Designing a minibinder against DNA primase

The target is DNA primase from Actinomycetes, possibly a single domain of it.

Target sequence: MGFPAEMRFRNQWVRRRGKVPLQVSGGNASSTSPGTWASFDAVSASRVGDGLGIMLGNGLGCLDLDHCIDAGGVVAPWALAAIAKTENIVFIEVSLSGDGLHVFRLCPEASGRRFPQVGGGAIEVYSRARFIACTGNVWRGWHCGS

Starting binder and first template: GLSKKERRKILNIILNMILVMRYINNPAAAPPNPIYGPYDPYNPYDPEARKKAKKAAKKGKGKSAADYYDYDREYSEEEILRVLKAL

Structure prediction before any mutation:
Amino acid sequence: MGFPAEMRFRNQWVRRRGKVPLQVSGGNASSTSPGTWASFDAVSASRVGDGLGIMLGNGLGCLDLDHCIDAGGVVAPWALAAIAKTENIVFIEVSLSGDGLHVFRLCPEASGRRFPQVGGGAIEVYSRARFIACTGNVWRGWHCGS
Amino acid sequence: GLSKKERRKILNIILNMILVMRYINNPAAAPPNPIYGPYDPYNPYDPEARKKAKKAAKKGKGKSAADYYDYDREYSEEEILRVLKAL
């Protein structure tokens, strides 16, 4: 698994089926019920659902850059600008749909905000009480180079 | 050229980019969502925001709270000026 230590040490992990968060026990998980969350080791060992995800909070946030990658694999300028401005990034992955990015970063908790962009895209900023369906598909543009 | 609808859409995109660039590293300082004023209806730790979102969804007839926050919602020029003044 390609997730960084800053994410793996947390007890904020869940299983998922598509974008529906699940406990390792098989029941639904909730972004507002930490008792439904688990360790990284527990979700990695589980076969419940079809993948894993993480609940935001406790210093972990995420920019959800929706519809920011076109059919040719080109990342939109507004998404690149948002990434360049974001401090304390720990991990950037390609989203489940393949046309978005999850920019995980360390930040204080705040209410979620949505900022619509051109082309039907959006920048969504979350830092608490929110499920992110993780892919582990590291976005290579993050480190620019070969 | 531009129609009134196209101009308003462009102004909204510009405003949203200004807001994100200003507040991306301190989102708590961002001005409130103009539709809901000082409350964020998607904040599960704020019961008043949840009540307001539920009421707004019912007024939207056939729409959920998530649909009410459709990313196509555009601010009026008056709302744009109000947000800019709050910066």

Every structure and binding outcome here is predicted by computer modelling, not measured.

1. Problem: In the binder's first helix, M17 touches target W78, while I24 contacts target L63, A82, K85 and R105. Loop residue N25 hydrogen-bonds to the backbone of target K85 and E87; P44 has no regular partner. How should M17F/I24Y/N25D/P44W rank against the template in predicted binding? Solution: Far below it, with no reliable pose. The aromatic rings may crowd the interface, and D25 cannot donate asparagine's side-chain hydrogen bonds, but no single mutation can be blamed.

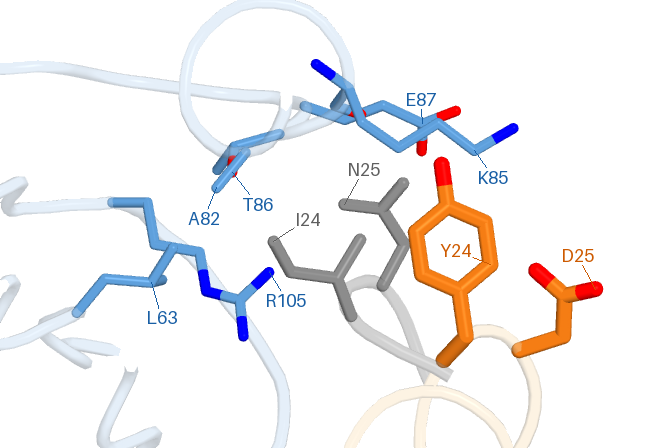
I24Y and N25D overlaid on the template's pose near target L63, K85 and E87, with old side chains gray, new ones orange and target residues blue. Throughout, dashed lines are the polar contacts of just the one model drawn; a bond that most other predictions lack is treated as absent in the text.

2. Problem: Binder N16 touches target F115 and hydrogen-bonds to the P116 backbone. M17 meets target W78, V20 meets F115 and I123, and Y69 makes no lasting contact. Is N16V/M17Y/V20L/Y69Q predicted to be harmful or helpful? Solution: Very harmful, apparently, and no dependable complex emerges. Losing the asparagine's hydrogen bond or enlarging residues 17 and 20 could each contribute.

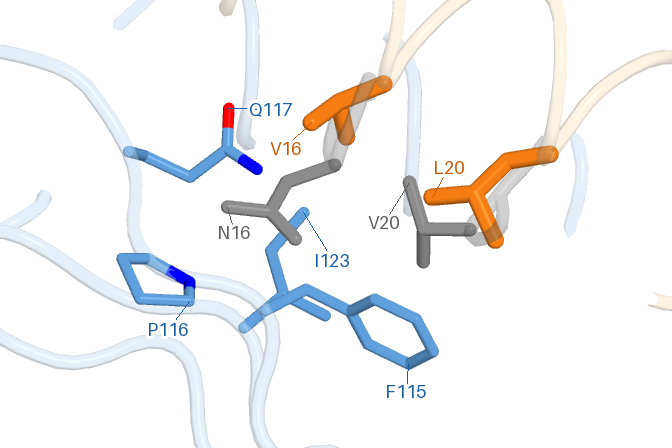
V20L and N16V overlaid on the template's pose beside target F115, P116 and I123.

3. Problem: Binder P27, in the loop after the first helix, rests on target A110. How would you describe the impact of P27M on predicted binding? Solution: Strongly negative, most likely. This mutation alone leaves the binder without a credible pose. Proline's compact ring may both suit the spot and hold the loop in shape.

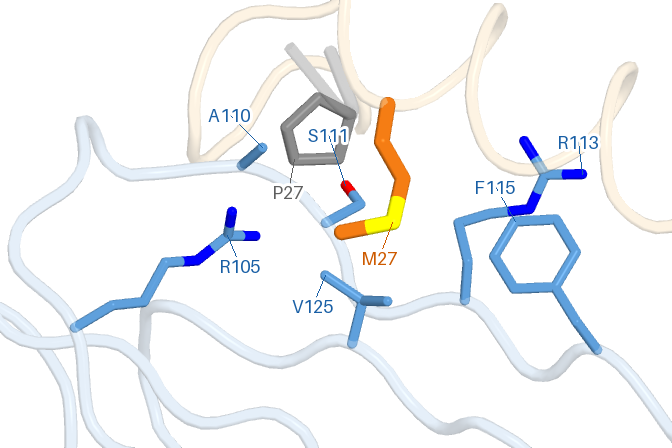
P27M overlaid on the template's pose near target A110, S111 and R113.

4. Problem: L19, on the binder's first helix, lies against target F115. What happens to predicted affinity when L19M is introduced? Solution: It holds about steady, so the template stays. M19 still meets F115, suggesting that a flexible hydrophobic chain can stand in for leucine against this ring.

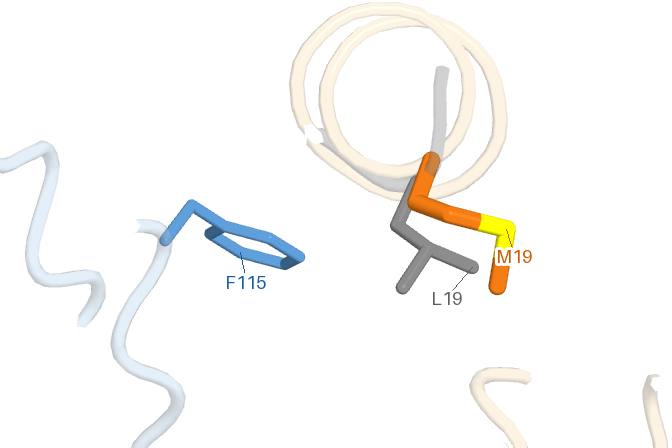
L19M beside target F115.

5. Problem: Binder loop residue Y71 touches target R114. How should Y71P rank against the template in predicted binding? Solution: Above it, and this variant becomes the template. P71 keeps R114 and also reaches target P116, while binder Y42 gains contact with R114. Proline may stiffen the loop in a shape that suits this target strand.

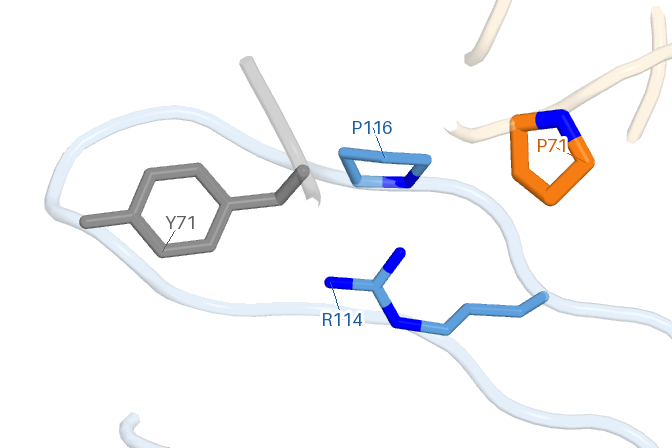
Y71P near target R114 and P116, with the old binder overlaid on the new pose.

6. Problem: Binder loop residue P34 leans on target R113. Is P34N predicted to be harmful or helpful? Solution: Neither, apparently, and it is not kept. N34 has no consistent partner, while binder Y45 picks up target K19. The proline's contact seems dispensable.

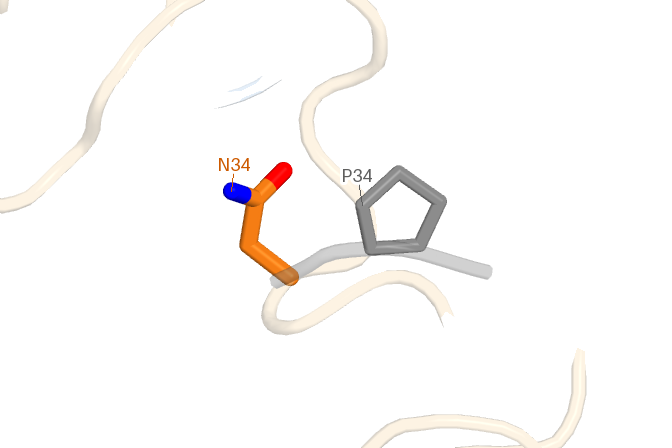
P34N, with the old binder overlaid on the new pose and no target residue close enough to show.

7. Problem: In the binder's loops, A30 grazes target R113, D40 forms a salt bridge with R130, Y42 contacts R114 and R130, and Y69 touches F115. How would you describe the impact of A30G/D40E/Y42R/Y69F on predicted binding? Solution: Strongly negative, most likely, with no trustworthy pose. R42 might be repelled by the target's arginines, and G30 might loosen the loop, though neither is tested alone.

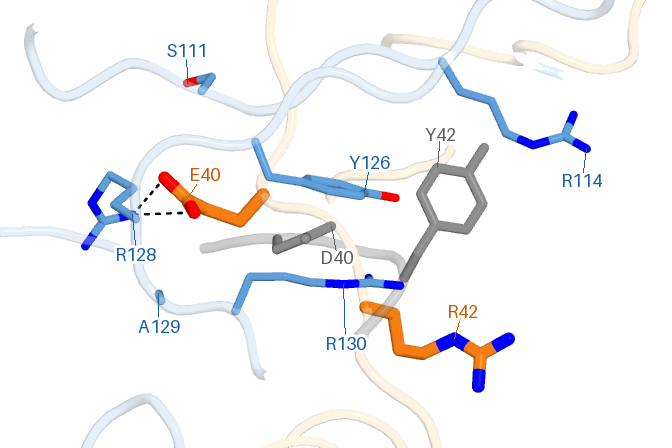
D40E and Y42R near target R114, R128 and R130.

8. Problem: Binder P38 brushes target S111, R128 and A129, and D40 pairs with R130. Binder Y45 touches target V20 and P21, and P71 touches R114 and P116. What happens to predicted affinity with P38D/D40E/Y45D/P71Y? Solution: It barely changes, and the template stays. D38 and E40 form salt bridges with target R113 and R128, respectively, while D45 keeps only P21 and Y71 only R114. The new charge pairs may offset lost contacts, including those that came with P71.

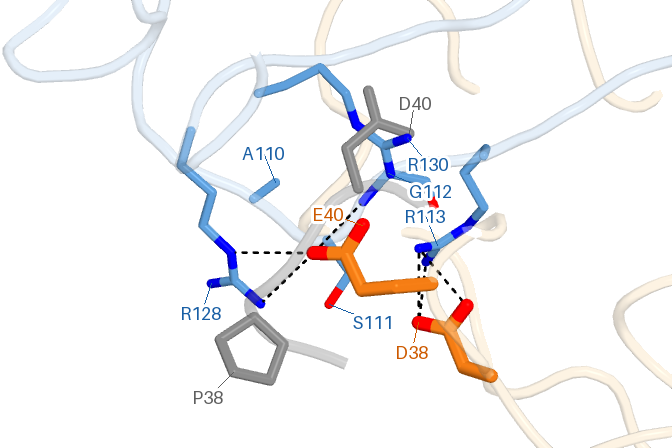
D40E and P38D near target R113, R128 and R130, with the old binder overlaid on the new pose.

9. Problem: Binder V20 sits against target F115 and I123. In the binder's loop, A30 skims target R113, Y39 has no stable partner, and Y42 contacts R114 and R130. How should V20A/A30L/Y39E/Y42P rank against the template in predicted binding? Solution: Above it, and all four mutations carry forward. The pose shifts: A20 keeps both partners, L30 still only skims R113, and E39 and P42 make no lasting contact. Binder Y23 gains a hydrogen bond to the target S111 backbone, while N16 loses its bond to P116. The smaller alanine may let the helix settle differently, but the credit is shared.

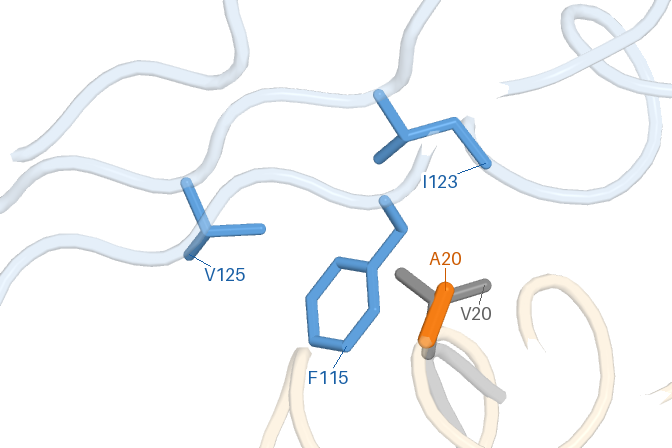
V20A beside target F115, I123 and V125.

10. Problem: On the binder's first helix, N16 touches target F115 and P116, L19 touches F115, and M21 lies along the target helix at A81, A82 and K85. Is N16R/L19V/M21F predicted to be harmful or helpful? Solution: Harmful, apparently. V19 and F21 keep their partners, and R16 bonds to the P116 backbone but leaves F115. The pose moves and binder I24 loses target K85, so the new shapes may seat the helix less well.

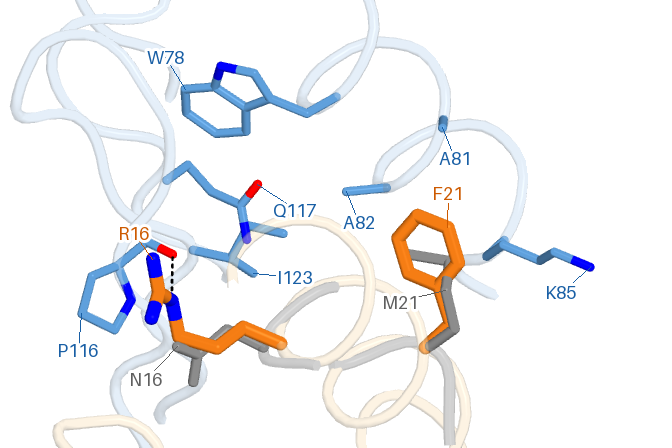
M21F and N16R near target A81, A82, K85 and P116.

11. Problem: Binder N16 and L19 both touch target F115, with N16 also on P116. In the binder's loop, N33 grazes target R113 and D46 forms a salt bridge with R128. How would you describe the impact of N16L/L19K/N33Q/D46F on predicted binding? Solution: Strongly negative, most likely; the model finds no convincing pose. Placing a charge against F115 and removing an acidic partner of R128 are both plausible causes.

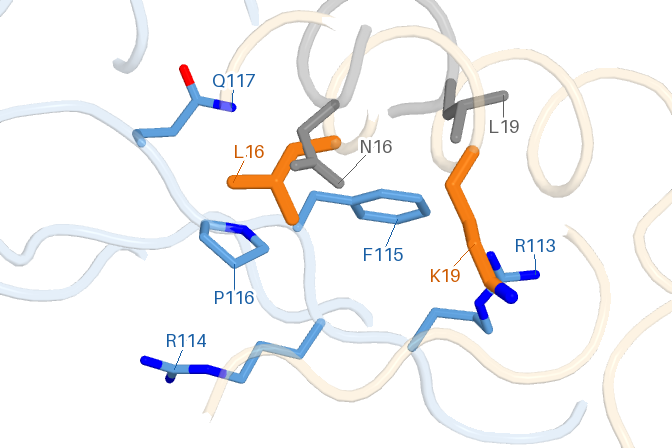
N16L and L19K overlaid on the template's pose near target R114, F115 and P116.

12. Problem: Binder I13 touches target V118, and Y23 bonds to the S111 backbone while lying against R113, F115 and V125. Binder I24 nestles among target L63, A82, K85 and T86, and Y45 meets R114 and Y126. What happens to predicted affinity with I13E/Y23Q/I24M/Y45F? Solution: It falls sharply, and no reliable pose remains. E13 and Q23 put polar groups against hydrophobic surface, a likely cost, although the other mutations may matter too.

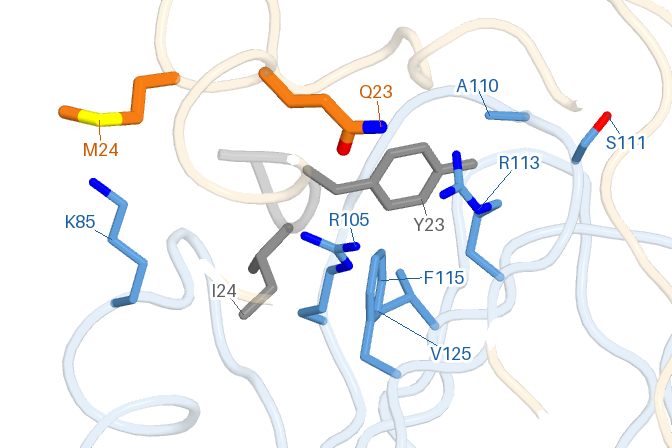
I24M and Y23Q overlaid on the template's pose near target K85, S111, F115 and V125.

13. Problem: Binder loop residue P31 makes only glancing contact with target R113. How should P31Y rank against the template in predicted binding? Solution: Below it. Y31 finds no regular partner, and binder A20, N43 and Y45 lose target I123, G112 and R114, respectively. These distant losses suggest that proline matters mainly for the loop's shape.

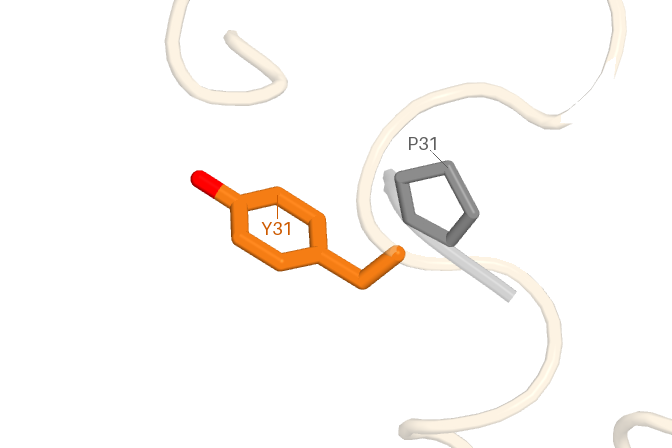
P31Y, with no target residue close enough to show.

14. Problem: Binder I24 ends the first helix, touching target L63, A82, K85 and T86 and hydrogen-bonding through its backbone to R105. Is I24P predicted to be harmful or helpful? Solution: Very harmful, apparently, with no credible pose. Proline probably distorts the helix end and fills the space poorly. The tyrosine and methionine variants also lost their poses, consistent with a need for isoleucine's shape, though both carried other mutations.

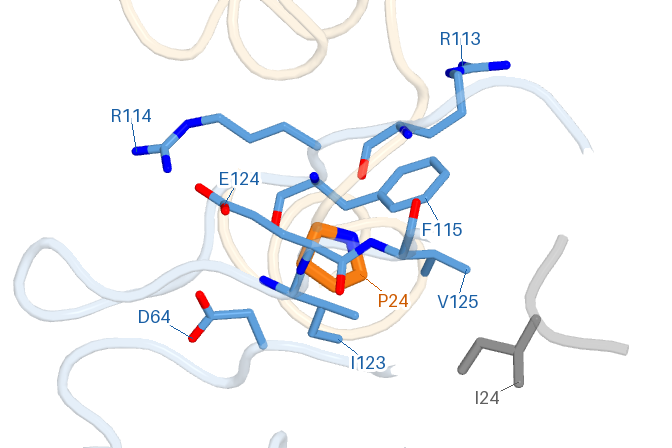
I24P overlaid on the template's pose, with target R113, F115, I123 and V125 shown.

15. Problem: Binder N16 touches target F115 and P116, Y23 contacts S111, R113, F115 and V125, and Y45 meets R114 and Y126. R50, in the binder's second helix, sits near the like-charged target R130. How would you describe the impact of N16F/Y23S/Y45W/R50Q on predicted binding? Solution: Strongly negative, most likely. The binder adopts a different pose, in which none of the new residues holds a steady contact. Losing Y23's ring may outweigh any relief of charge repulsion, but it is not isolated.

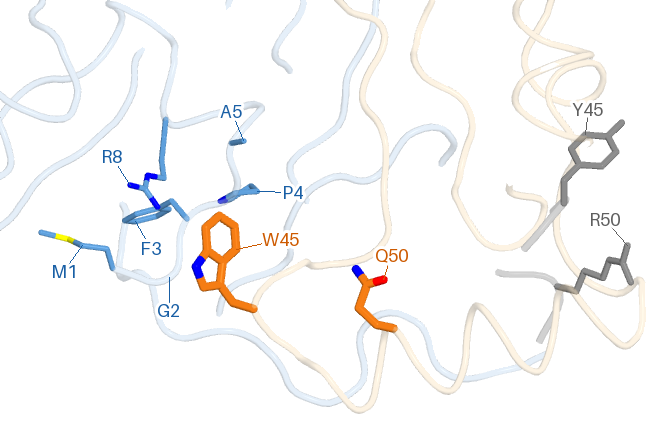
Y45W and R50Q with target M1, F3, P4 and R8, the old binder overlaid on the new pose.

16. Problem: Binder L19 still rests on target F115. What happens to predicted affinity when L19I is introduced? Solution: It falls. I19 keeps F115, but the pose shifts, and despite new contacts elsewhere, binder A20 loses target I123 and Y23 loses S111 and R113. Branching next to the backbone may fit this helix position poorly, which agrees with methionine being tolerated and the valine variant faring worse.

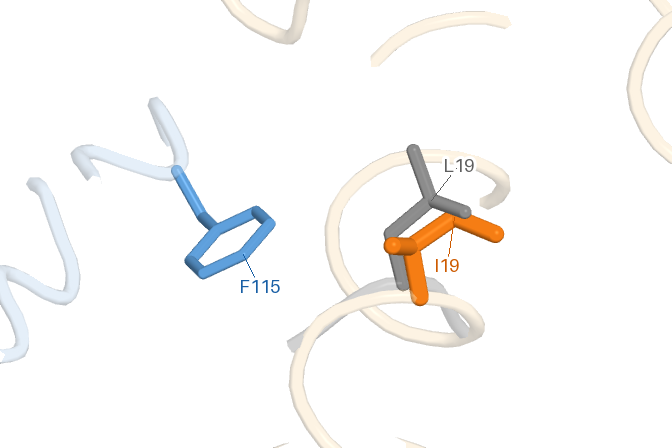
L19I beside target F115.

17. Problem: Binder A20 touches target F115 and I123, and P27 touches A110. In the binder's second helix, P47 meets target A129 and R50 lies near R130. How should A20V/P27E/P47I/R50D rank against the template in predicted binding? Solution: Far below it. In a shifted pose, V20 keeps its partners, I47 just brushes target N28, and D50 has no steady contact. E27 pairs with target K85 but approaches the like-charged E87. Given the P27M result, losing that proline is a reasonable suspect.

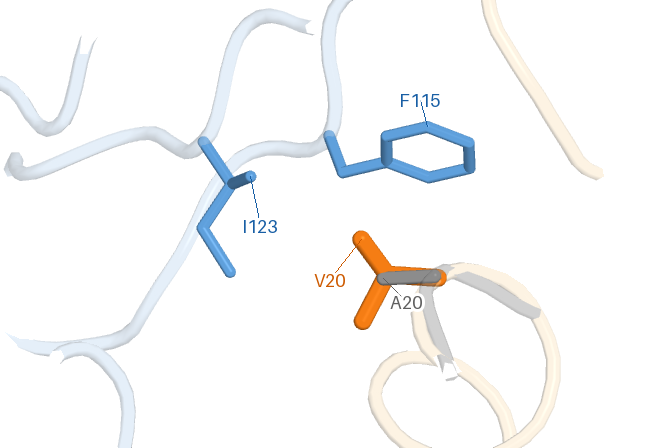
A20V beside target F115 and I123.

18. Problem: Binder N12, in the first helix, and P41, in the loop, have no lasting target contact, while N43 hydrogen-bonds to the target G112 backbone. Is N12R/P41I/N43D predicted to be harmful or helpful? Solution: Very helpful, apparently, and all three are kept. As the pose shifts, D43 forms a salt bridge with target R130 and the I41 backbone hydrogen-bonds to it; R12 remains without a partner. Binder N16 regains its bond to target P116, and E39 bonds to S111. An acid suits this arginine-rich surface, and replacing proline frees a backbone NH, but the individual contributions are unresolved.

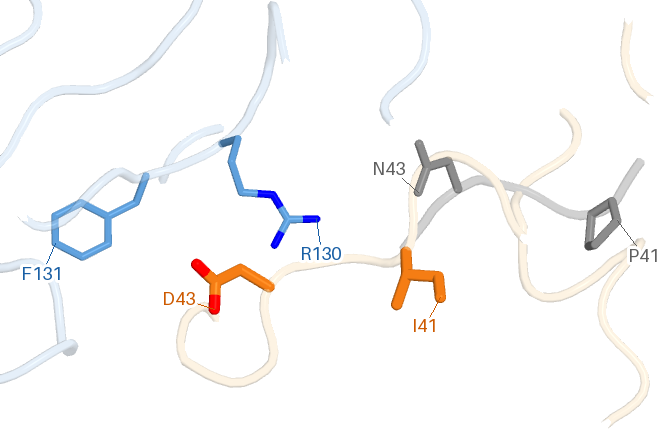
N43D and P41I near target R130 and F131, with the old binder overlaid on the new pose.

The best design is variant 18, which carries N12R/V20A/A30L/Y39E/P41I/Y42P/N43D/Y71P. It has a confidently modelled interface and is predicted to bind far better than the starting binder.

Final sequence: GLSKKERRKILRIILNMILAMRYINNPAALPPNPIYGPEDIPDPYDPEARKKAKKAAKKGKGKSAADYYDPDREYSEEEILRVLKAL

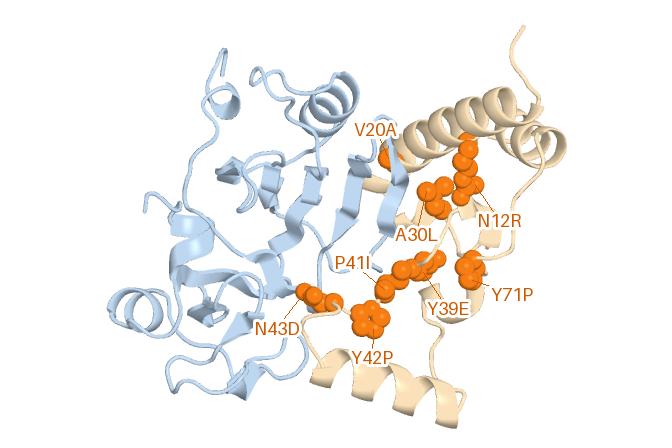
The final complex, with the target pale blue, the binder pale orange and side chains that differ from the start as orange spheres.

The predictions favor a binder whose first helix presents a closely fitted, mostly hydrophobic face. Binder I13 covers target V118, M17 and M21 meet the target helix from W78 to K85, and I24 fits by L63 and A82. Around target F115, they favor leucine or methionine at binder position 19, a small residue at 20, and tyrosine at 23 and asparagine at 16, both of which also bond to target backbone. N25 does likewise at target K85 and E87. Apart from 19 and 24, these preferences rest on modelled contacts and combined mutations.

In the binder's loops, the predictions favor prolines at 27, 31 and 71, and acids facing the target's arginines: E39 with R113, D40 with R128 and D43 with R130. Binder D46, E48 and K52 add hydrogen bonds to the target loop from S30 to S33. The predictions argue against isoleucine at 19, proline at 24 and replacing P27 or P31, and more tentatively against added bulk or charge on the helix's hydrophobic face.